An arginine on a strand, bordered by a histidine and a patch of small, mostly nonpolar side chains, distinguished the site on the target, an RNA-binding S4 domain-containing protein from Hyphomicrobiales. The binder was an antibody Fv. All structures and binding effects were computed rather than measured, and may be mistaken.

Target sequence: MPGTPPPPAGAEPARQRLDKWLWFTRVVKTRSLAARLVTEGHVRVNSVRVETASKAVKPGDVVTVALERHVRVLKVLAGGERRGPAPEAQTLYEDLAPRPSPSAGADAESDADEADG

Starting design: VH: EVQLVESGAEVKKPGASVKVSCKASGYTLTDYAMHWVRQAPGQRLEWMGWINDILRVIKYSQKFQDRVTITRDTSASTAYMELSSLRSEDTAIYYCARGPDLDRPDLLIILGTTMAYWGQGTLVTVSS VL: QSALTQPASVSGSPGQSITISCTGTSSDVGGFNAVSWFQQHPGKAPKLMLYDVSERASGVSSRFSGSKSGNTASLTISGLQAEDEADYYCSSNADVFIIVFGGGTKLTVL

Computed backbone of the complex, before any changes:
Amino acid sequence: MPGTPPPPAGAEPARQRLDKWLWFTRVVKTRSLAARLVTEGHVRVNSVRVETASKAVKPGDVVTVALERHVRVLKVLAGGERRGPAPEAQTLYEDLAPRPSPSAGADAESDADEADG
Amino acid sequence: EVQLVESGAEVKKPGASVKVSCKASGYTLTDYAMHWVRQAPGQRLEWMGWINDILRVIKYSQKFQDRVTITRDTSASTAYMELSSLRSEDTAIYYCARGPDLDRPDLLIILGTTMAYWGQGTLVTVSS
Amino acid sequence: QSALTQPASVSGSPGQSITISCTGTSSDVGGFNAVSWFQQHPGKAPKLMLYDVSERASGVSSRFSGSKSGNTASLTISGLQAEDEADYYCSSNADVFIIVFGGGTKLTVL
Repeated sequence: MPGTPPPPAGAEPARQRLDKWLWFTRVVKTRSLAARLVTEGHVRVNSVRVETASKAVKPGDVVTVALERHVRVLKVLAGGERRGPAPEAQTLYEDLAPRPSPSAGADAESDADEADG
Repeated sequence: EVQLVESGAEVKKPGASVKVSCKASGYTLTDYAMHWVRQAPGQRLEWMGWINDILRVIKYSQKFQDRVTITRDTSASTAYMELSSLRSEDTAIYYCARGPDLDRPDLLIILGTTMAYWGQGTLVTVSS
Repeated sequence: QSALTQPASVSGSPGQSITISCTGTSSDVGGFNAVSWFQQHPGKAPKLMLYDVSERASGVSSRFSGSKSGNTASLTISGLQAEDEADYYCSSNADVFIIVFGGGTKLTVL
């Protein structure tokens, strides 16, 4: 699907606000929830607790997110341009602590797969 | 109270394997990461690996990757470290260690970056 | 994975302050805020003193403090006492899931 321009050639790695990145990756359902997780101390970048939602992340950074039922550990691959469907969102990161796939048994209610409401 | 009680001292020949156990009490084993650390006589501490059931991760130091296996038995509240193809330089005290106490919300952020509670150590001697 | 660099020994007199350094790289000490310090008396298991660079473990005296600048972390012990004589080890993440220890420092109280 055309529509997402590539990053400028030869530029420094793109930086993106942490709250946007958590939202674009579909780690959380809304940007305000992402900002709240950060300001409440539930997110670390490279093991450093981050409490400023606008803190920039870049490719190679490791983001740890404490969610209600589990912890996500994600390596940043790229910033996003929008909150796209789950396959697009998954291209923005590598999951370093992946959960065994319950969807082999047809459960579609994971945080990462949940449709935007 | 939190306690980690390790299995008794072992004497092994080169080429054998050893399996050290670490019985945990005073908490639920799978709620915290468990590390394995060794110390040869007069030498520094060496991190061998860990198991973290919260993150569903088992990782090993590159030095030990090919010879170490870390497991646990939840019903027995016991963690295990097995080291194979033993050599004389594997003579050391082997420790298990758990992360610090945390408030309930902080349990979800634990990366297992430190070791607050330690077993008493298991001396493994490897000699021909 | 090389050990983090610590001085082999340091010494001080009762009442003085001493500092033990722990030097790594931008990939470990410099890249993570996850340095811990351990005290080990002869024949005993290590005891956690500090974690996350500067956070004291439960029950640890405020005489123990920690800091980090660049790729070097520091443990400072003020008001040195005879019971502080021990080996001290630092540790840091060397990767997201990987820990490395320093070589250890023998503290002598004269």

Heavy- and light-chain residues carry the prefixes H: and L:, target residues carry none, and numbering is sequential along each chain. The starting design, the first running best, met the target through CDR-H2, CDR-H3, CDR-L1 and CDR-L3.

## Mutant 1

H:p.Leu108Gln/L:p.Asn33Glu was predicted to destabilize the complex. H:Leu108 in CDR-H3 had rested on Ala66, and L:Asn33 in CDR-L1 on Val48. The mutant could not be placed reliably, but added polarity and charge plausibly suited these nonpolar partners poorly.

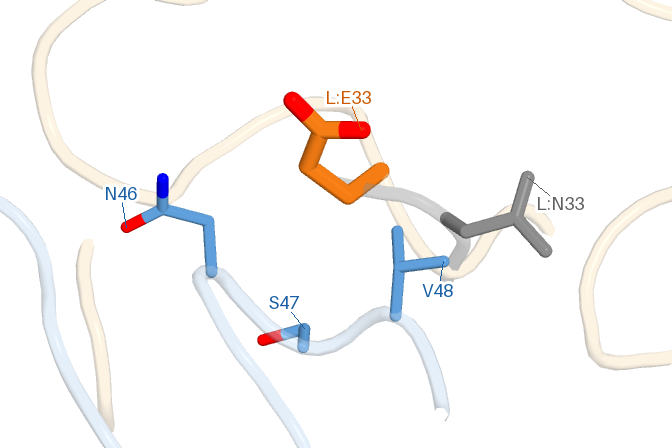
L:p.Asn33Glu, with the old side chain gray, the new one orange, and target residues Asn46, Ser47 and Val48 blue. These views use one predicted model apiece and draw its polar contacts as dashes; a bond that most other predictions lack is treated as absent in the text.

## Mutant 2

L:p.Asn93Leu/L:p.Val96Phe was computed to be strongly unfavorable. In CDR-L3, L:Val96 had nestled against Val62 and Leu96, while L:Asn93 had no lasting target contact. No dependable binding geometry emerged, so crowding by the phenyl ring remained only a possible cause.

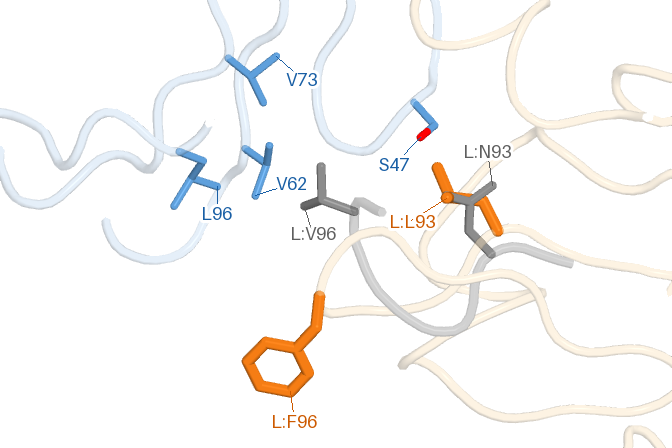
L:p.Asn93Leu/L:p.Val96Phe laid onto the earlier pose, near Val62, Val73 and Leu96.

## Mutant 3

H:p.Leu111Ile/L:p.Phe32Ser left predicted stability essentially unchanged and was not kept. H:Leu111 in CDR-H3 had grazed Ser47, Thr64 and Val73, whereas isoleucine settled against Thr64. In CDR-L1, serine preserved the contact of L:Phe32 with Asn46, suggesting that the ring contributed little.

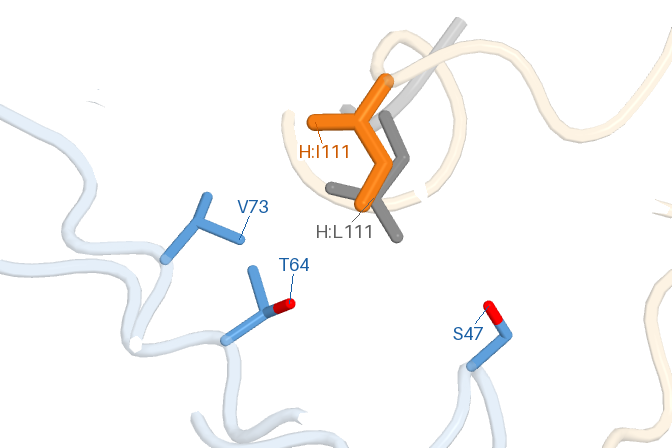
H:p.Leu111Ile beside Ser47, Thr64 and Val73.

## Mutant 4

For H:p.Arg56Lys/L:p.Val96Met, a large destabilization was predicted. H:Arg56 in CDR-H2 had lain against Pro100 and the like-charged Arg99, and lysine retained that positive charge. Methionine may have fitted Val62 and Leu96 less well than compact valine, but the mutant's placement was too uncertain to tell.

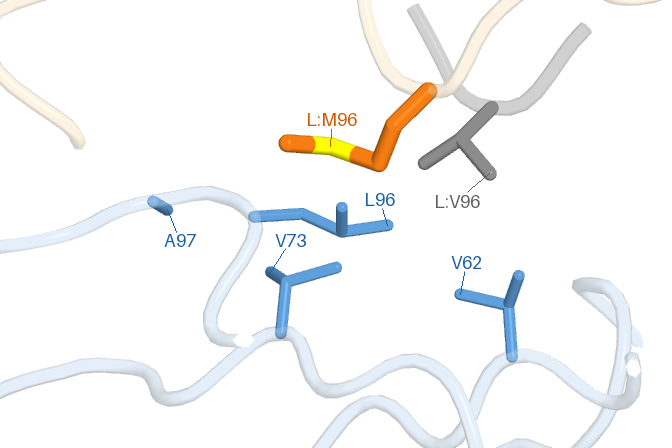
L:p.Val96Met with Val62, Val73, Leu96 and Ala97.

## Mutant 5

H:p.Leu111Tyr/L:p.Val96Ile was computed to be unfavorable. Both swaps added bulk, one where H:Leu111 had skimmed Thr64 and Val73, the other against Val62 and Leu96. Space there may have been limited, although no trustworthy pose was available to confirm it.

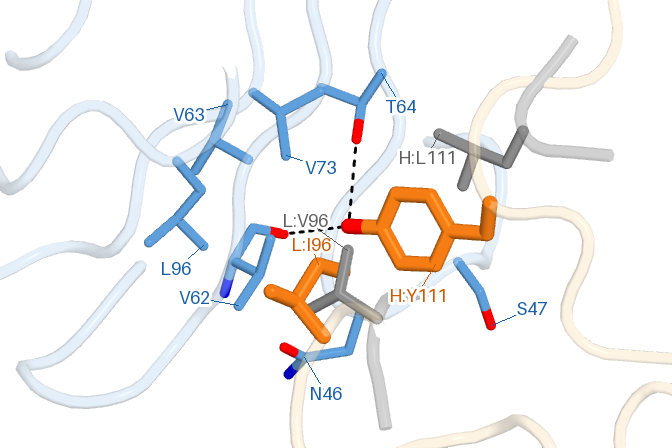
H:p.Leu111Tyr/L:p.Val96Ile near Val62, Thr64, Val73 and Leu96.

## Mutant 6

H:p.Val57Tyr/H:p.Ile109Leu/H:p.Leu111Glu was predicted to destabilize the complex severely. H:Val57 in CDR-H2 had touched Ala97, and H:Ile109 in CDR-H3 had covered His42, Arg44 and Ala66. The new contacts were unresolved; a bulky ring, altered branching or a carboxylate near Val73 could each have been responsible.

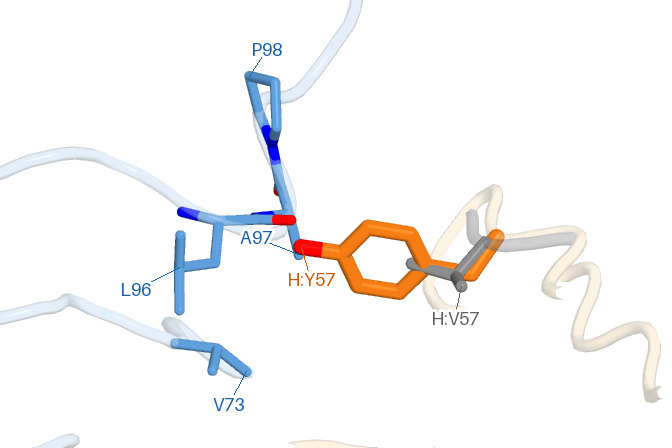
H:p.Val57Tyr laid onto the earlier pose, near Leu96, Ala97 and Pro98.

## Mutant 7

H:p.Ile110Phe/L:p.Gly30Trp was predicted to stabilize the complex greatly and became the running best. L:Gly30 in CDR-L1 had made no persistent contact, whereas tryptophan lay against Asn46 and Val62. Nearby, L:Asn33 gained a hydrogen bond to the Asn46 backbone, and L:Phe32 lost its contact with that residue.

Neither side chain at H:110 in CDR-H3 engaged the target steadily at this stage. The broad indole, able to cover both polar and aliphatic surface, was therefore the likelier source of the gain, though neither swap was tested alone.

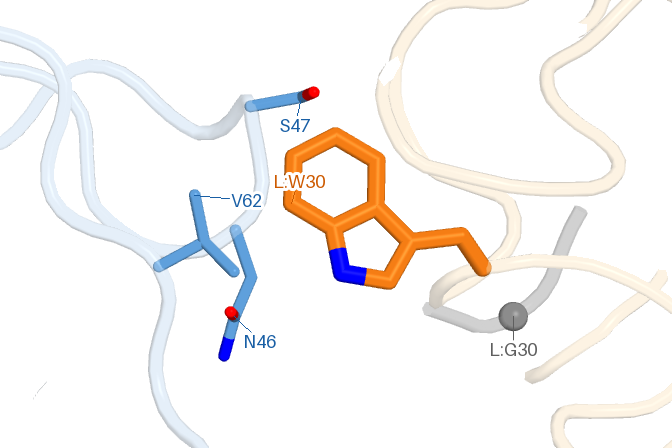
L:p.Gly30Trp with Asn46, Ser47 and Val62, the old binder laid onto the new pose.

## Mutant 8

H:p.Pro105Trp/H:p.Thr113Pro/L:p.Phe32Asn was computed to be favorable, and all three swaps joined the running best. H:Pro105 in CDR-H3 had only brushed Gly41 and His42; tryptophan packed against His42 and Ala66, and H:Ile109 regained its contact with His42. Positions H:113 and L:32 lacked steady target contacts before and after. Fuller coverage of the histidine probably helped, although an effect of H:Pro113 on loop shape could not be excluded.

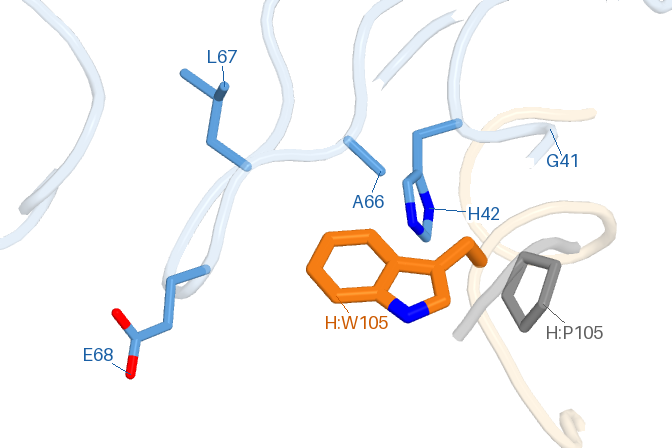
H:p.Pro105Trp beside Gly41, His42 and Ala66.

## Mutant 9

With H:p.Phe110Tyr/L:p.Asn33Leu, the complex was predicted to be greatly destabilized. In the running best, H:Phe110 now leaned on Arg44, a contact that tyrosine did not hold here. L:Leu33 touched Ser47, giving up asparagine's packing on Val48 and its hydrogen bond to the Asn46 backbone, which a hydrocarbon side chain cannot form. H:Ile109 also lost Val65, L:Trp30 lost Ser47 and L:Phe97 lost Val73, suggesting a wider loosening.

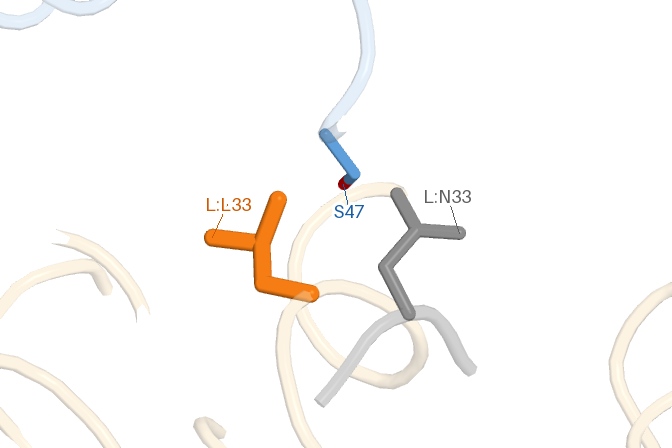
L:p.Asn33Leu beside Ser47, the old binder laid onto the new pose.

## Mutant 10

The computed effect of H:p.Leu108Ile/H:p.Phe110Trp was unfavorable. H:Leu108 had spanned Ala66 and Val71, but isoleucine merely grazed Arg44, and H:Ile109 lost Val43 and Val65. Tryptophan maintained the packing on Arg44, so branching closer to the backbone at H:108 seemed the more probable liability.

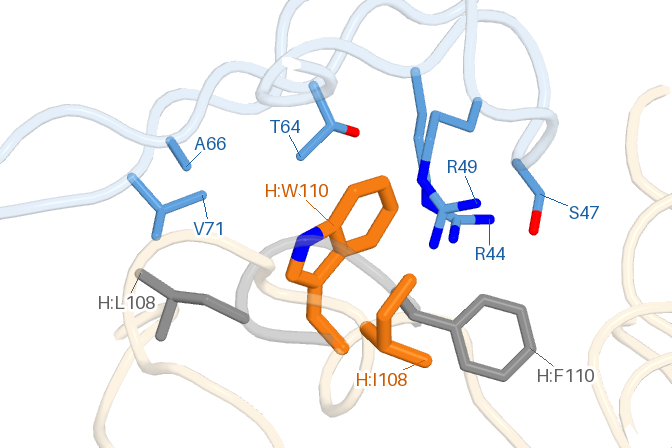
H:p.Leu108Ile/H:p.Phe110Trp with Arg44, Ala66 and Val71.

## Mutant 11

H:p.Asp106Ala/H:p.Phe110Tyr/L:p.Val29Asp was computed to be roughly neutral, and the running best stood. H:Asp106 in CDR-H3 had formed salt bridges with Arg44 and Arg49, whereas alanine only brushed Gly41 and Arg44. Tyrosine stayed on Arg44, and L:29 in CDR-L1 remained marginal to Asn46.

The bridges apparently offered little net benefit, as is common for exposed ion pairs, unless the other swaps compensated. The tolerance of tyrosine also pointed to L:p.Asn33Leu as the likelier cost in mutant 9.

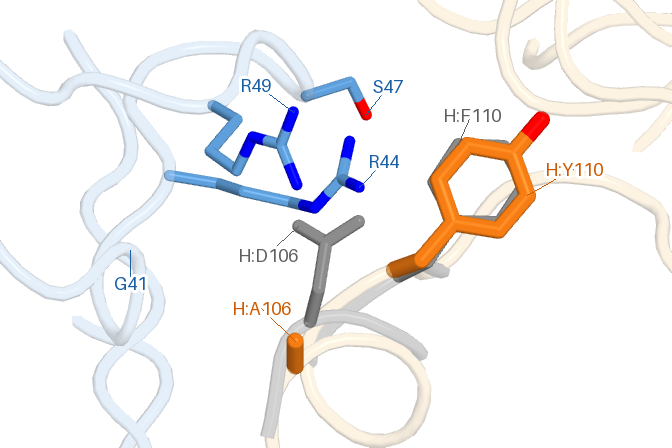
H:p.Asp106Ala/H:p.Phe110Tyr near Gly41, Arg44 and Arg49.

## Mutant 12

H:p.Leu55Met/H:p.Leu108Tyr/H:p.Phe110Leu was predicted to destabilize the complex sharply. Methionine in CDR-H2 kept leucine's contact with Val71, but H:Leu110 no longer held Arg44. H:Tyr108 left Val71, packed against His42, Arg44 and Ala66, and hydrogen-bonded to Arg49 and the Gly41 backbone.

The binder shifted, pairing H:Arg104 with Glu68 while breaking the H:Asp106 salt bridges and parting H:Ile109 from His42. The new polar bonds seemingly did not repay the disturbed fit.

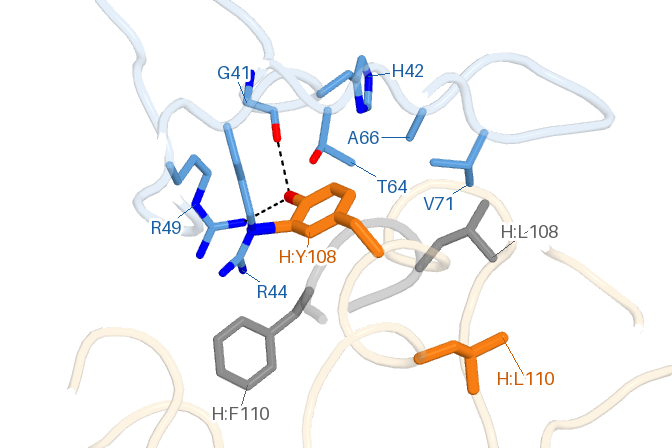
H:p.Leu108Tyr/H:p.Phe110Leu among Gly41, His42, Arg44, Arg49 and Ala66.

## Mutant 13

H:p.Ile109Lys/H:p.Phe110Gln was computed to be highly unfavorable. H:Ile109 had sat centrally against His42, Val43, Arg44, Thor64, Val65 and Ala66. Lysine abandoned that packing and brought a positive charge near Arg49, while H:Gln110 lost hold of Arg44.

In the shifted pose, H:Leu107 took over Val71 as H:Leu108 moved to Val43 and Arg44; H:Trp105 lost Ala66 and H:Asp106 its bridge to Arg44. Lost hydrophobic burial and charge repulsion were plausible causes.

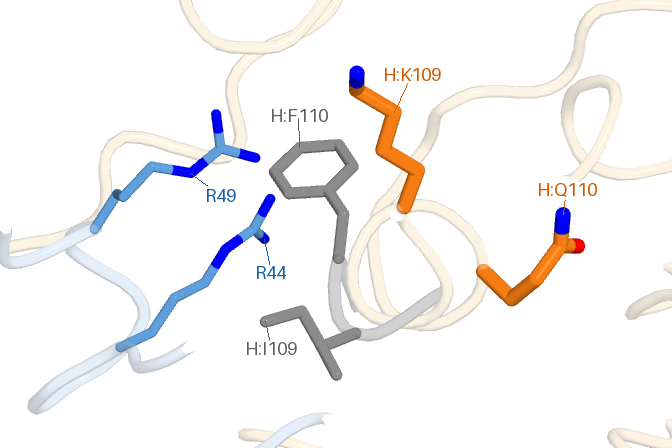
H:p.Ile109Lys/H:p.Phe110Gln with Arg44 and Arg49, the old binder laid onto the new pose.

## Mutant 14

For H:p.Asp106Ile/H:p.Gly112Lys/L:p.Glu55Gly, the prediction was strong destabilization. H:Gly112 in CDR-H3 had lightly touched Ser47, L:Glu55 in CDR-L2 had no steady target partner, and the mutant yielded no credible pose. Given mutant 11, removing the H:Asp106 bridges seemed an insufficient explanation. Added bulk in CDR-H3, or a more positive binder facing Arg44 and Arg49, may have mattered more.

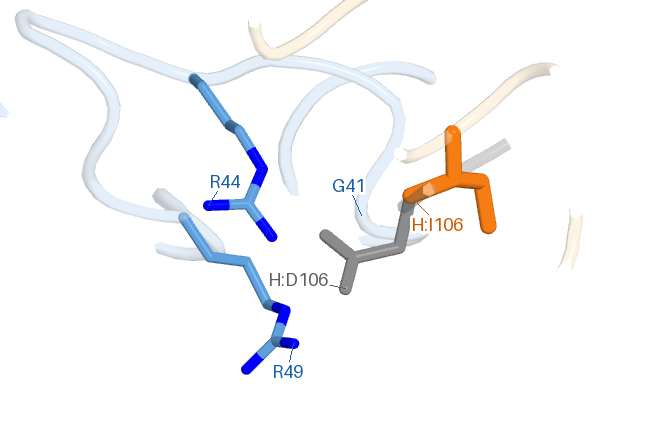
H:p.Asp106Ile laid onto the earlier pose, near Gly41, Arg44 and Arg49.

## The resulting interface

The best design overall was mutant 8, which differed from the start by H:p.Pro105Trp/H:p.Ile110Phe/H:p.Thr113Pro/L:p.Gly30Trp/L:p.Phe32Asn. It was computed to be far more favorable than the starting design, with moderate confidence in its interface.

Final design: VH: EVQLVESGAEVKKPGASVKVSCKASGYTLTDYAMHWVRQAPGQRLEWMGWINDILRVIKYSQKFQDRVTITRDTSASTAYMELSSLRSEDTAIYYCARGPDLDRWDLLIFLGPTMAYWGQGTLVTVSS VL: QSALTQPASVSGSPGQSITISCTGTSSDVWGNNAVSWFQQHPGKAPKLMLYDVSERASGVSSRFSGSKSGNTASLTISGLQAEDEADYYCSSNADVFIIVFGGGTKLTVL

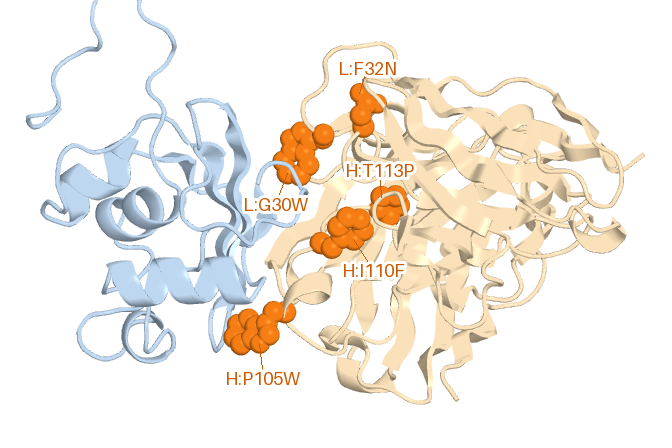
The final complex, with the target pale blue, the binder pale orange and side chains that differ from the start as orange spheres.

The predictions favored a hydrophobic CDR-H3 over the target's strands, with isoleucine at H:109 in the center, leucine at H:108 on Ala66 and Val71, and an aromatic ring at H:110 against Arg44. Both gains included a tryptophan where a small residue had made little contact: L:30 by Asn46 and Val62, and H:105 by His42 and Ala66. The favored light chain also offered an amide at L:33 to the Asn46 backbone, and compact L:Val96 with aromatic L:Phe97 to the patch of Val62, Val73 and Leu96. Acidic H:Asp106 and L:Asp52 paired with Arg44, though the former appeared replaceable by alanine.

The predictions disfavored mutants that enlarged L:96, replaced H:Leu108, H:Ile109 or L:Asn33, or added positive charge near Arg44 and Arg49. Because every mutant combined swaps, each of these positional preferences remained an inference.